# A nanobody on the strands of a DUF4177 domain-containing protein

The starting design was a nanobody of 119 residues, modelled with its three binding loops, CDR1 to CDR3, against the strands and adjoining loops of a DUF4177 domain-containing protein.

Target sequence: MLKWEYALLVRRRQAATTDVGWEVVFVWYGPDGSMVDVTPYGDTALAHLNRAGDQGWELVAMSEDPSLPGNNELHRYHLKRPKAVTPPPRQRMRAGGRPRRTISG

Starting design: EVQLVESGGGVVQPGGSLRLSCAASGSTSNLLFMYWYRQAAGIERELIATITLSGRANYVDSVKGRFTISRDNSENTMYLQMNSLRAEDTGLYYCAAERLLPTPNDYYWGQGTLVTVSS

Folding the sequences together gives this model.
């Protein structure tokens, strides 16, 4: 039986001010709810999505708060991956009579 | 939900130093951006420094090189080290914070701490 775990990548841009510089930050929420500022590891959403993909994460949904064309303030990227199997079990693959989203071994 | 309390204000001579603290309590786990503002008498409150969760800081030109913002995420506390203070730095200093989720309007303010630079 395939089990899933979920994560959230957030891209946030600071609101404009007239006299202070800007930051765009990326924050990762892991399956346990922990929050990590991942901004040092890339400056684009694609960079972070590809890093997540290298670790088995699949993008399943995104949303954005459109405030201005091409200048979004908040993007959410929802990801999933197969839940890691703690040693052991093993075993893992199962057949079923479910729709084609059913995982079978 | 989030409470911010500033401390460390006081009276100091020109050229002196002060260190302000902003202690955050409550639901502090996702305070993404933190800020220092100041307000002189008769003037609009102005943003002077920002810091991200990872510690990246930005400053207005009038304080750059003299003020240093920092944060200690394990203690949920932000600091403003103010060196080479000038009379024009006199004012009420506020900390503020933005939460990342669940809404973009979760913006929190402290009540302010007074800094007086006597000439």
């Amino acid at each position: 039986m395939l089990k899933w775990e979920y994560a959230l990548l957030v891209r946030r841009r600071q609101a404009a001010t007239t006299d202070v510089g800007w930051e765009v930050v990326f924050v990762w929420y892991g399956p346990d709810g922990s929050m990590v500022d991942v901004t040092p590891y890339g400056d684009t959403a694609l960079a972070h999505l590809n890093r997540a993909g290298d670790q088995g994460w699949e993008l399943v949904a995104m949303s954005e708060d459109p405030s201005l064309p091409g200048n979004n303030e908040l993007h959410r990227y929802h990801l999933k991956r197969p839940k890691a199997v703690t040693p052991p079990p093993r075993q893992r693959m199962r057949a079923g009579g479910r729709p084609r989203r059913t995982i079978s071994g | 939900e989030v409470q911010l309390v500033e401390s460390g204000g006081g009276v100091v001579q020109p050229g002196g130093s002060l260190r302000l603290s902003c202690a955050a309590s409550g639901s502090t786990s996702n305070l993404l951006f933190m800020y220092w503002y100041r307000q002189a008498a008769g003037i609009e409150r102005e943003l002077i420094a920002t810091i991200t969760l990872s510690g990246r800081a930005n400053y207005v030109d009038s304080v750059k090189g003299r003020f240093t913002i920092s944060r200690d995420n394990s203690e949920n506390t932000m600091y403003l080290q103010m060196n080479s203070l000038r009379a024009e730095d006199t004012g009420l200093y506020y900390c503020a914070a933005e939460r990342l989720l669940p809404t973009p309007n979760d913006y929190y303010w402290g009540q302010g701490t007074l800094v007086t630079v006597s000439s």

Numbering runs sequentially along each chain and follows no antibody scheme. All structures and outcomes described here were computed, not measured.

In CDR1, N30 lay against target M35, L32 against target R12 and V25, and F33 against target R12, Q14 and V25. In CDR2, the backbone of S54 hydrogen-bonded to target D37, while R56 and N58 held target E23 by a salt bridge and a hydrogen bond. In CDR3, E98 paired with target R12, and L100 covered target V10, R12, V27 and Y29. Framework residues L47 and V60 rested on the target loop around V20.

## CDR1 and the hydrophobic strand surface

The first variant combined N30->Y, L31->I, L32->F and N105->A. Its predicted affinity, set against the starting design, came out ahead.

Binder Y30 kept the contact with target M35, reached target Y29 and hydrogen-bonded to the backbone of target G33. Binder F32 gave up the leucine's contact with target R12 and spread over target V25, V27, M35 and D37, a largely nonpolar patch suited to a flat ring. Binder I31 only brushed target M35, and A105, like the asparagine before it, made no lasting contact. Elsewhere, the backbone of binder P102 bonded to target R76, while binder F33 and T52 lost some packing. The new rings offered a plausible explanation, though this variant could not apportion credit. It became the current lead, carrying all four substitutions forward.

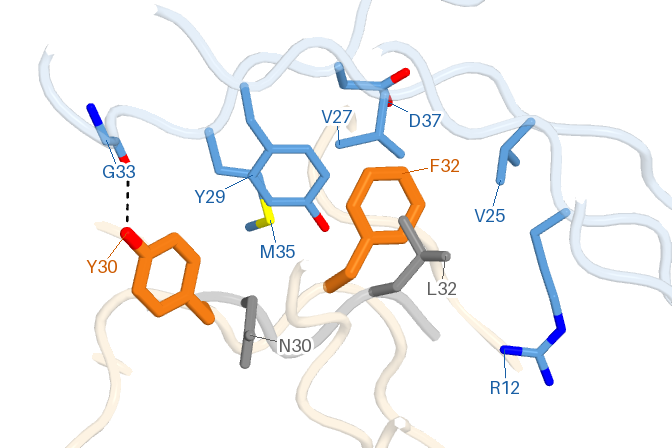
L32->F and N30->Y beside target V25, V27, Y29, G33, M35 and D37, with old side chains gray, new ones orange and target residues blue. These views use one predicted model apiece and draw its polar contacts as dashes; the discussion ignores those that don't recur across predictions.

## CDR2 and the anchors of CDR3

With T52->G in CDR2 and E98->D in CDR3, predicted engagement of the target waned sharply. Binder T52 had only grazed target E23 and D37, whereas E98 had formed the salt bridge to target R12. Aspartate keeps the charge with less reach, and glycine can loosen a loop. Either might have mattered, but the variant could not be placed reliably.

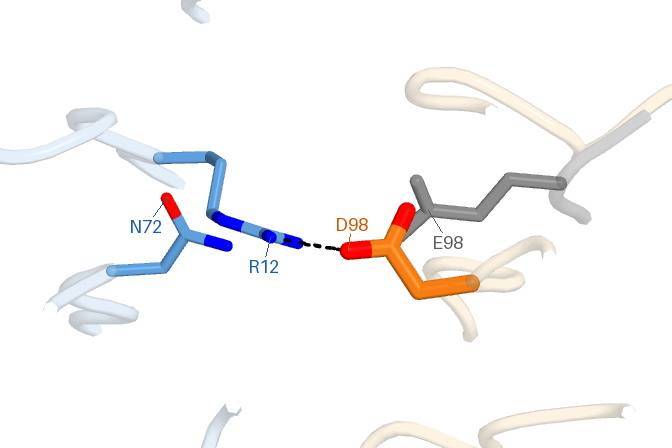
E98->D near target R12 and N72.

As a result of F32->Y and L100->F, much predicted affinity was lost. Binder F32 had covered the nonpolar patch, and the backbone of L100 had bonded to target Y29. No dependable arrangement emerged afterward. Burying a new hydroxyl may have been costly, or the larger side chain in CDR3 may have displaced its backbone.

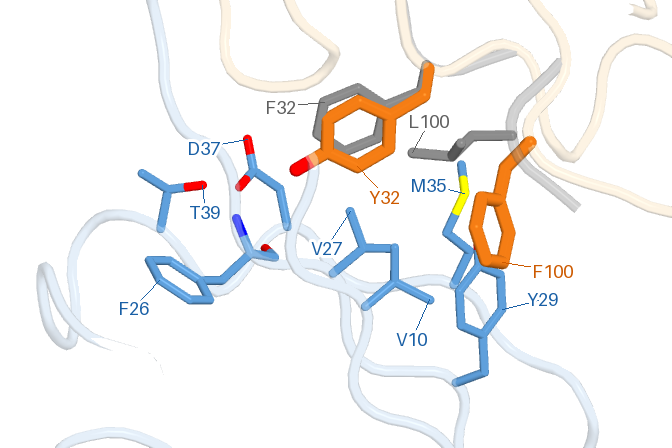
F32->Y and L100->F, overlaid on the earlier pose, with target V10, V27, Y29, M35 and D37.

The variant with T52->Y and R56->H, both in CDR2, was expected to bind less avidly than the current lead. The nanobody settled in a different position, where Y52 hydrogen-bonded to target E5 and lay against target P31 and D32. Binder H56 merely skimmed target D32, and the arginine's salt bridge to target E23 was gone. Histidine, shorter and mostly uncharged, was probably a poor replacement, although the bulky tyrosine could also have forced the move.

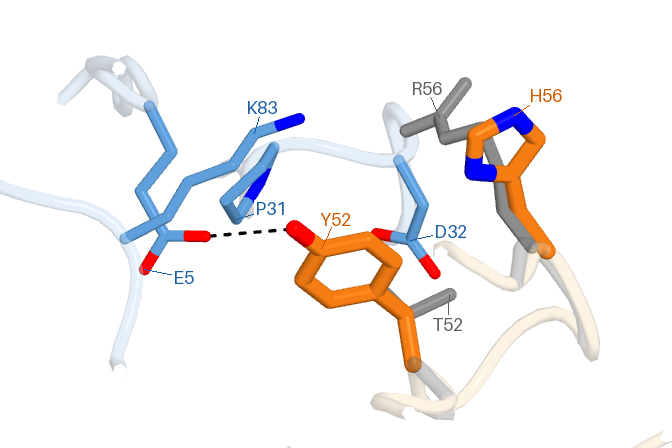
T52->Y and R56->H with target E5, P31, D32 and K83, the old binder overlaid on the new pose.

The variant with S54->Y and L100->I was set against the current lead, and its computed binding was far inferior. The small binder S54 had sat against target D37 and hydrogen-bonded to it, a fit that tyrosine would struggle to copy. Isoleucine branches beside the main chain and might have disturbed the bond from binder L100 to target Y29. The model was too uncertain to distinguish these possibilities.

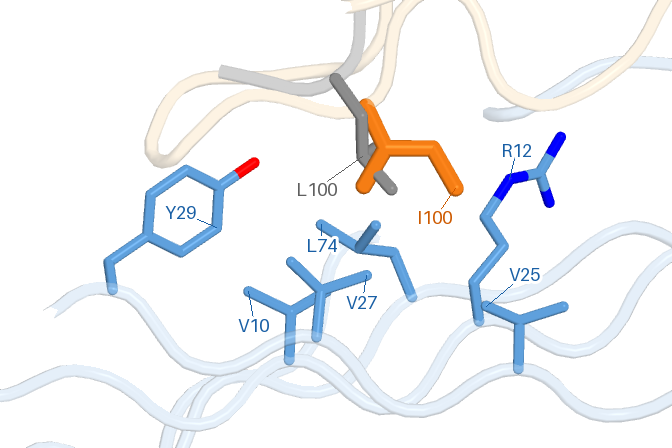
L100->I among target V10, R12, V25, V27, Y29 and L74.

## The CDR1 rings and the nearby charges

The predicted affinity of the F33->S variant came out far behind that of the current lead. Binder F33 had rested on target R12 and V25, and without it the nanobody found no convincing position. Because this substitution stood alone, it implicated the ring directly: serine presumably could not cover the valine or the long stem of the arginine.

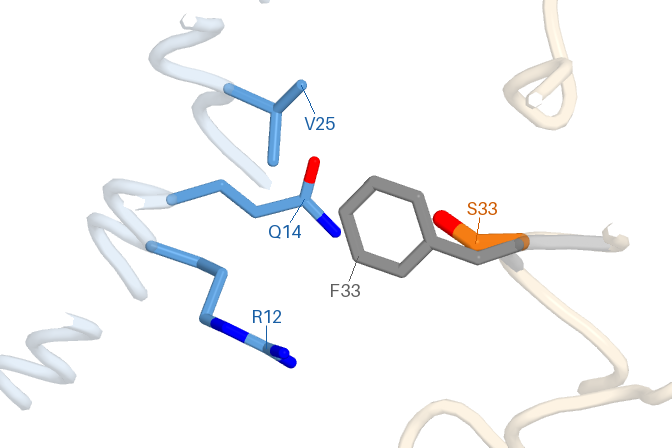
F33->S, overlaid on the earlier pose, with target R12, Q14 and V25.

When I31->V, F32->W and Y35->W in CDR1 were joined by Y59->W in CDR2, modelled engagement waned greatly. Of the replaced residues, only F32 had been firmly in contact. Binder I31 had lightly met target M35, Y35 target R12 and Q14, and Y59 target D19 and V20. Three tryptophans may have overcrowded the interface, but no trustworthy structure showed where.

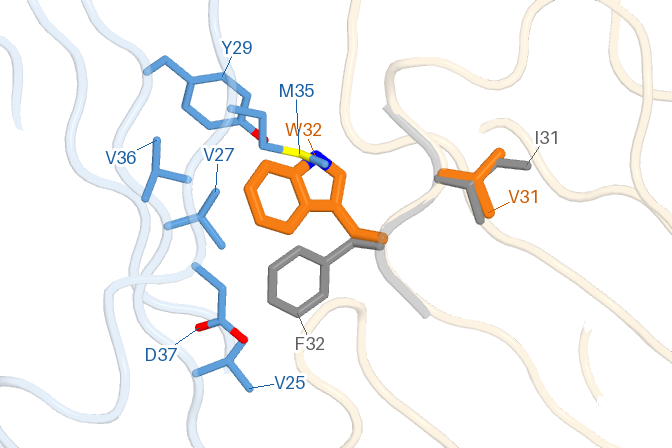
F32->W and I31->V, overlaid on the earlier pose, with target V25, V27, Y29, M35 and D37.

As a result of Y30->N, which restored the starting residue, predicted affinity was lost. The asparagine only grazed target M35 and gave up both the packing on target Y29 and the bond to target G33. Binder S54 also lost its packing on target D37, and gains by binder F33 on target Q14 and L100 on target V27 did not compensate. The reversion isolated a contribution from Y30, probably through its reach, ring and hydroxyl.

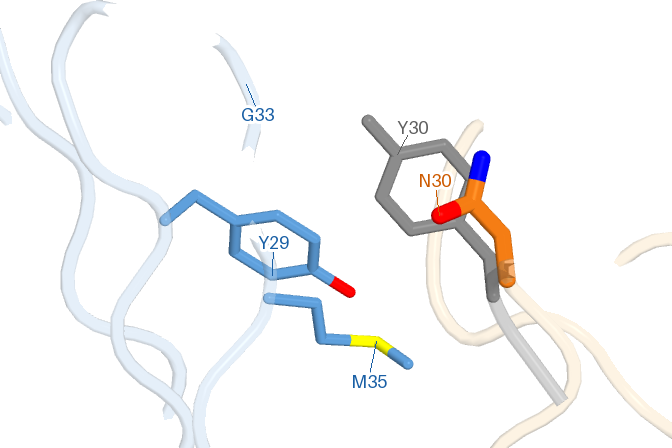
Y30->N beside target Y29, G33 and M35.

The variant with S29->R, I31->R, Y35->F and E98->L was predicted to bind far less avidly than the current lead. Binder S29 had made no lasting contact, and I31 and Y35 only faint ones, but E98 had been paired with target R12. Removing that acid while adding two arginines to CDR1 plausibly spoiled the charge match, although the resulting complex was poorly defined.

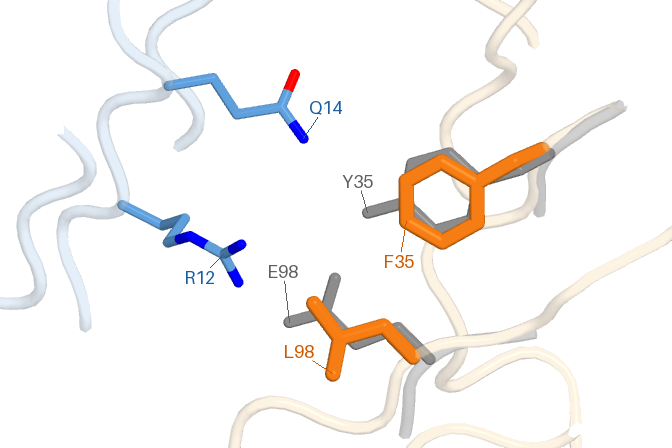
E98->L and Y35->F, overlaid on the earlier pose, with target R12 and Q14.

The variant with T50->I in CDR2 and E98->D was compared with the current lead, and its modelled binding proved markedly inferior. Binder T50 had scarcely reached target V20, and the new complex had no reliable geometry. Both variants containing D98 had now fared badly, suggesting that the bridge to target R12 needed the length of glutamate, though neither tested it alone.

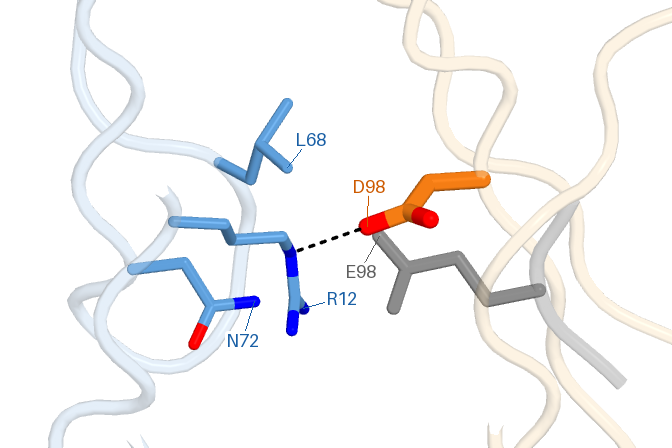
E98->D near target R12, L68 and N72.

For S29->Y, F32->V, F33->D and L53->R together, computed affinity came out far behind that of the current lead. The variant removed both binder rings that covered target V25 and put a charge in place of binder L53, then lying on target M35. Less nonpolar cover and more charge to bury were likely causes, but no clear placement confirmed them.

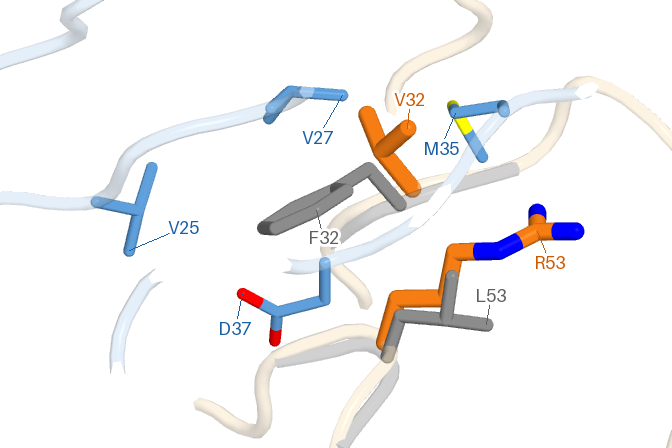
L53->R and F32->V, overlaid on the earlier pose, with target V25, V27, M35 and D37.

With F32->M and R56->L, predicted engagement fell steeply. A flexible chain replaced the binder ring spanning target V25, V27, M35 and D37, and leucine could not sustain the salt bridge to target E23. The nanobody's position became uncertain, and either loss could have been responsible.

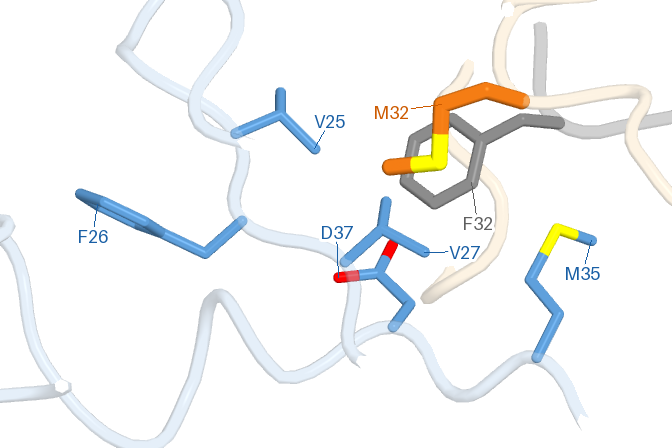
F32->M beside target V25, F26, V27, M35 and D37.

## The CDR3 rim and the surroundings of target D37

As a result of P104->S in CDR3, predicted affinity was gained. Serine, like proline, only brushed target R76, and the new packing appeared elsewhere, between binder F33 and target Q14. Releasing the proline's constraint may have let the loop settle, but the local contacts did not explain the gain. This variant became the current lead.

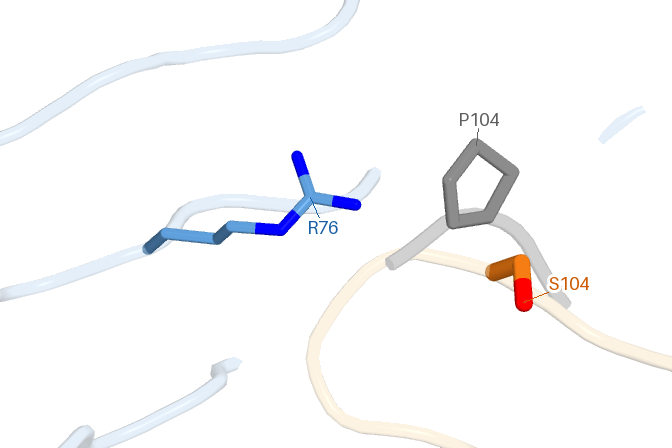
P104->S near target R76.

The variant with F32->L, F33->S, L53->I and D106->N was expected to bind much less avidly than the current lead. Binder L32 retained target V25, V27 and M35 but lost target D37, and S33 kept none of the ring's contacts with target R12, Q14 and V25. Binder residue 53 shifted from target D37 to M35, while residue 106 stayed out of contact. Target D37 lost its bond to the backbone of binder S54 and engaged binder T52 and R56, the latter also touching target T39. F33->S had been damaging alone and probably contributed again.

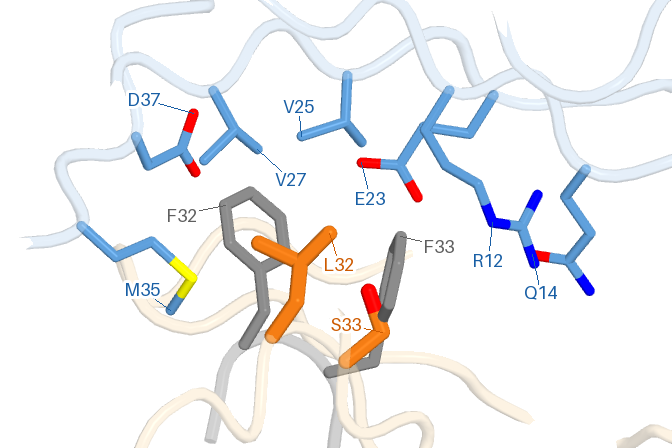
F32->L and F33->S with target R12, Q14, V25, V27, M35 and D37.

The T52->S variant was set against the current lead, and its predicted binding was essentially indistinguishable. In that lead, binder T52 leaned on target E23, whereas serine only skimmed target D37. A hydrogen bond from binder Y35 to target Q14 and the packing of binder L47 on target V20 also disappeared, apparently at little cost. The threonine was retained.

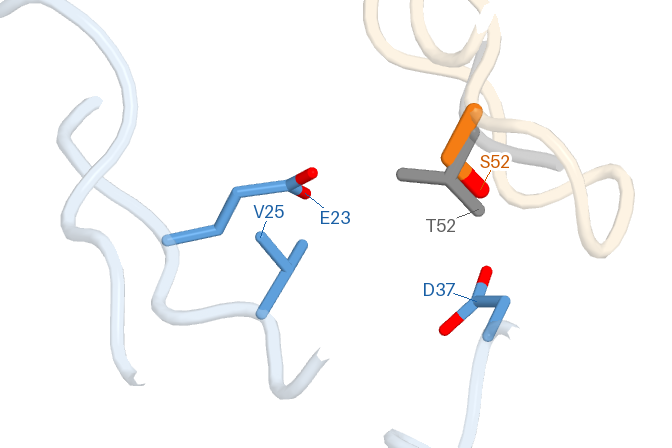
T52->S near target E23, V25 and D37.

With S104->E and Y107->M in CDR3, computed affinity came out ahead of the current lead. Binder S104 had grazed target R76 and Y107 target R12, yet neither new residue held a steady contact. Glutamate might have offered a distant attraction to those arginines, but the contacts neither explained the gain nor separated the substitutions. Both were carried forward.

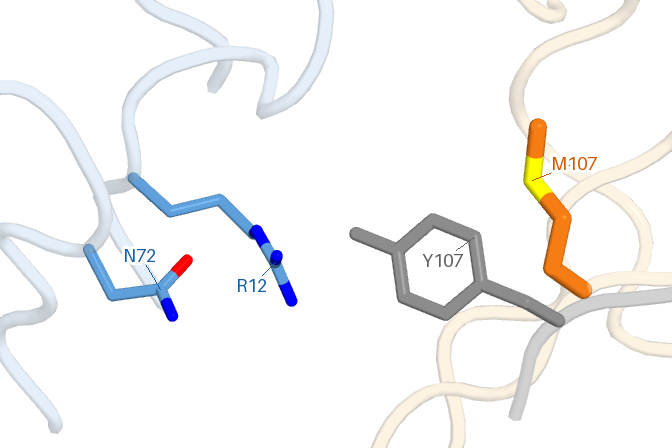
Y107->M near target R12 and N72.

With L53->I in CDR2, modelled engagement waned. Both isomers lay against target D37, but the neighboring binder S54 lost its backbone bond to that residue. Binder R56 gave up packing on target E23, gaining a salt bridge to target D37 and contact with target T39. A similar rearrangement had accompanied the earlier I53 variant, suggesting that branching near the backbone distorted CDR2. The leucine stayed.

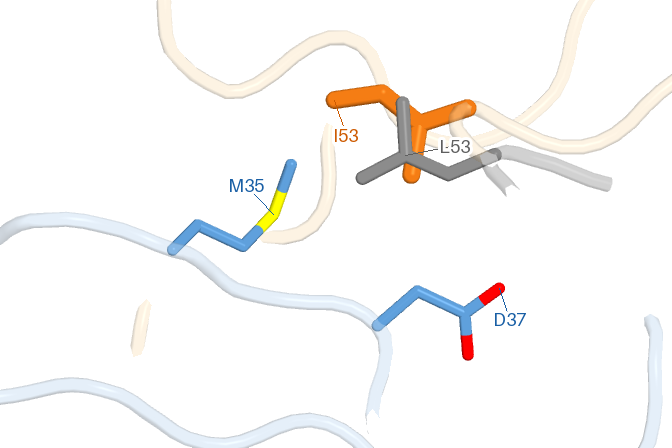
L53->I beside target M35 and D37.

## The interface as a whole

The best design differed from the start by N30->Y, L31->I, L32->F, P104->E, N105->A and Y107->M. Its predicted binding was far better than that of the starting design, and its interface was modelled with moderate confidence.

Final design: EVQLVESGGGVVQPGGSLRLSCAASGSTSYIFFMYWYRQAAGIERELIATITLSGRANYVDSVKGRFTISRDNSENTMYLQMNSLRAEDTGLYYCAAERLLPTEADMYWGQGTLVTVSS

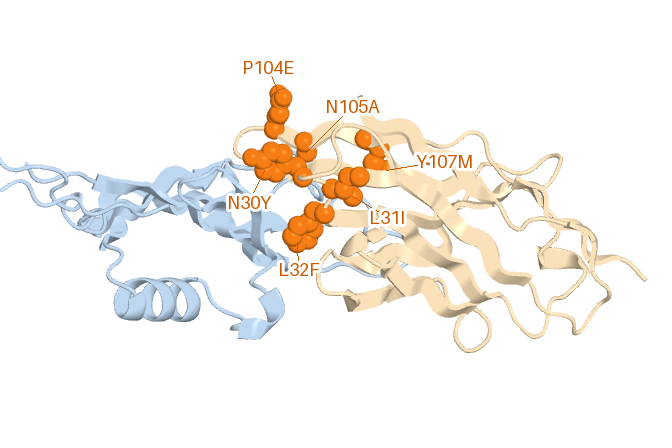
The final complex, with the target pale blue, the binder pale orange and side chains that differ from the start as orange spheres.

The predictions favored an aromatic CDR1 across the target's strands: tyrosine at binder position 30 for target Y29, G33 and M35, phenylalanine at 32 for the patch around target V27, and phenylalanine at 33 for target Q14 and V25. Single substitutions supported positions 30 and 33, whereas position 32 was only changed in combinations.

Around these rings, the favored designs kept long, complementary charges, with binder E98 facing target R12 and binder R56, assisted by N58, facing target E23. They also kept binder L53 and a small, polar S54 at target D37, along with backbone bonds from binder L100 and P102 to target Y29 and R76. Binder position 52 tolerated serine, and the CDR3 rim at 104 and 107 offered room for change.

The predictions disfavored small polar residues at binder positions 30 and 33 and isoleucine at 53. Less specifically, they argued against combinations that shortened or removed the salt-bridging side chains, or crowded this closely fitted surface with larger rings.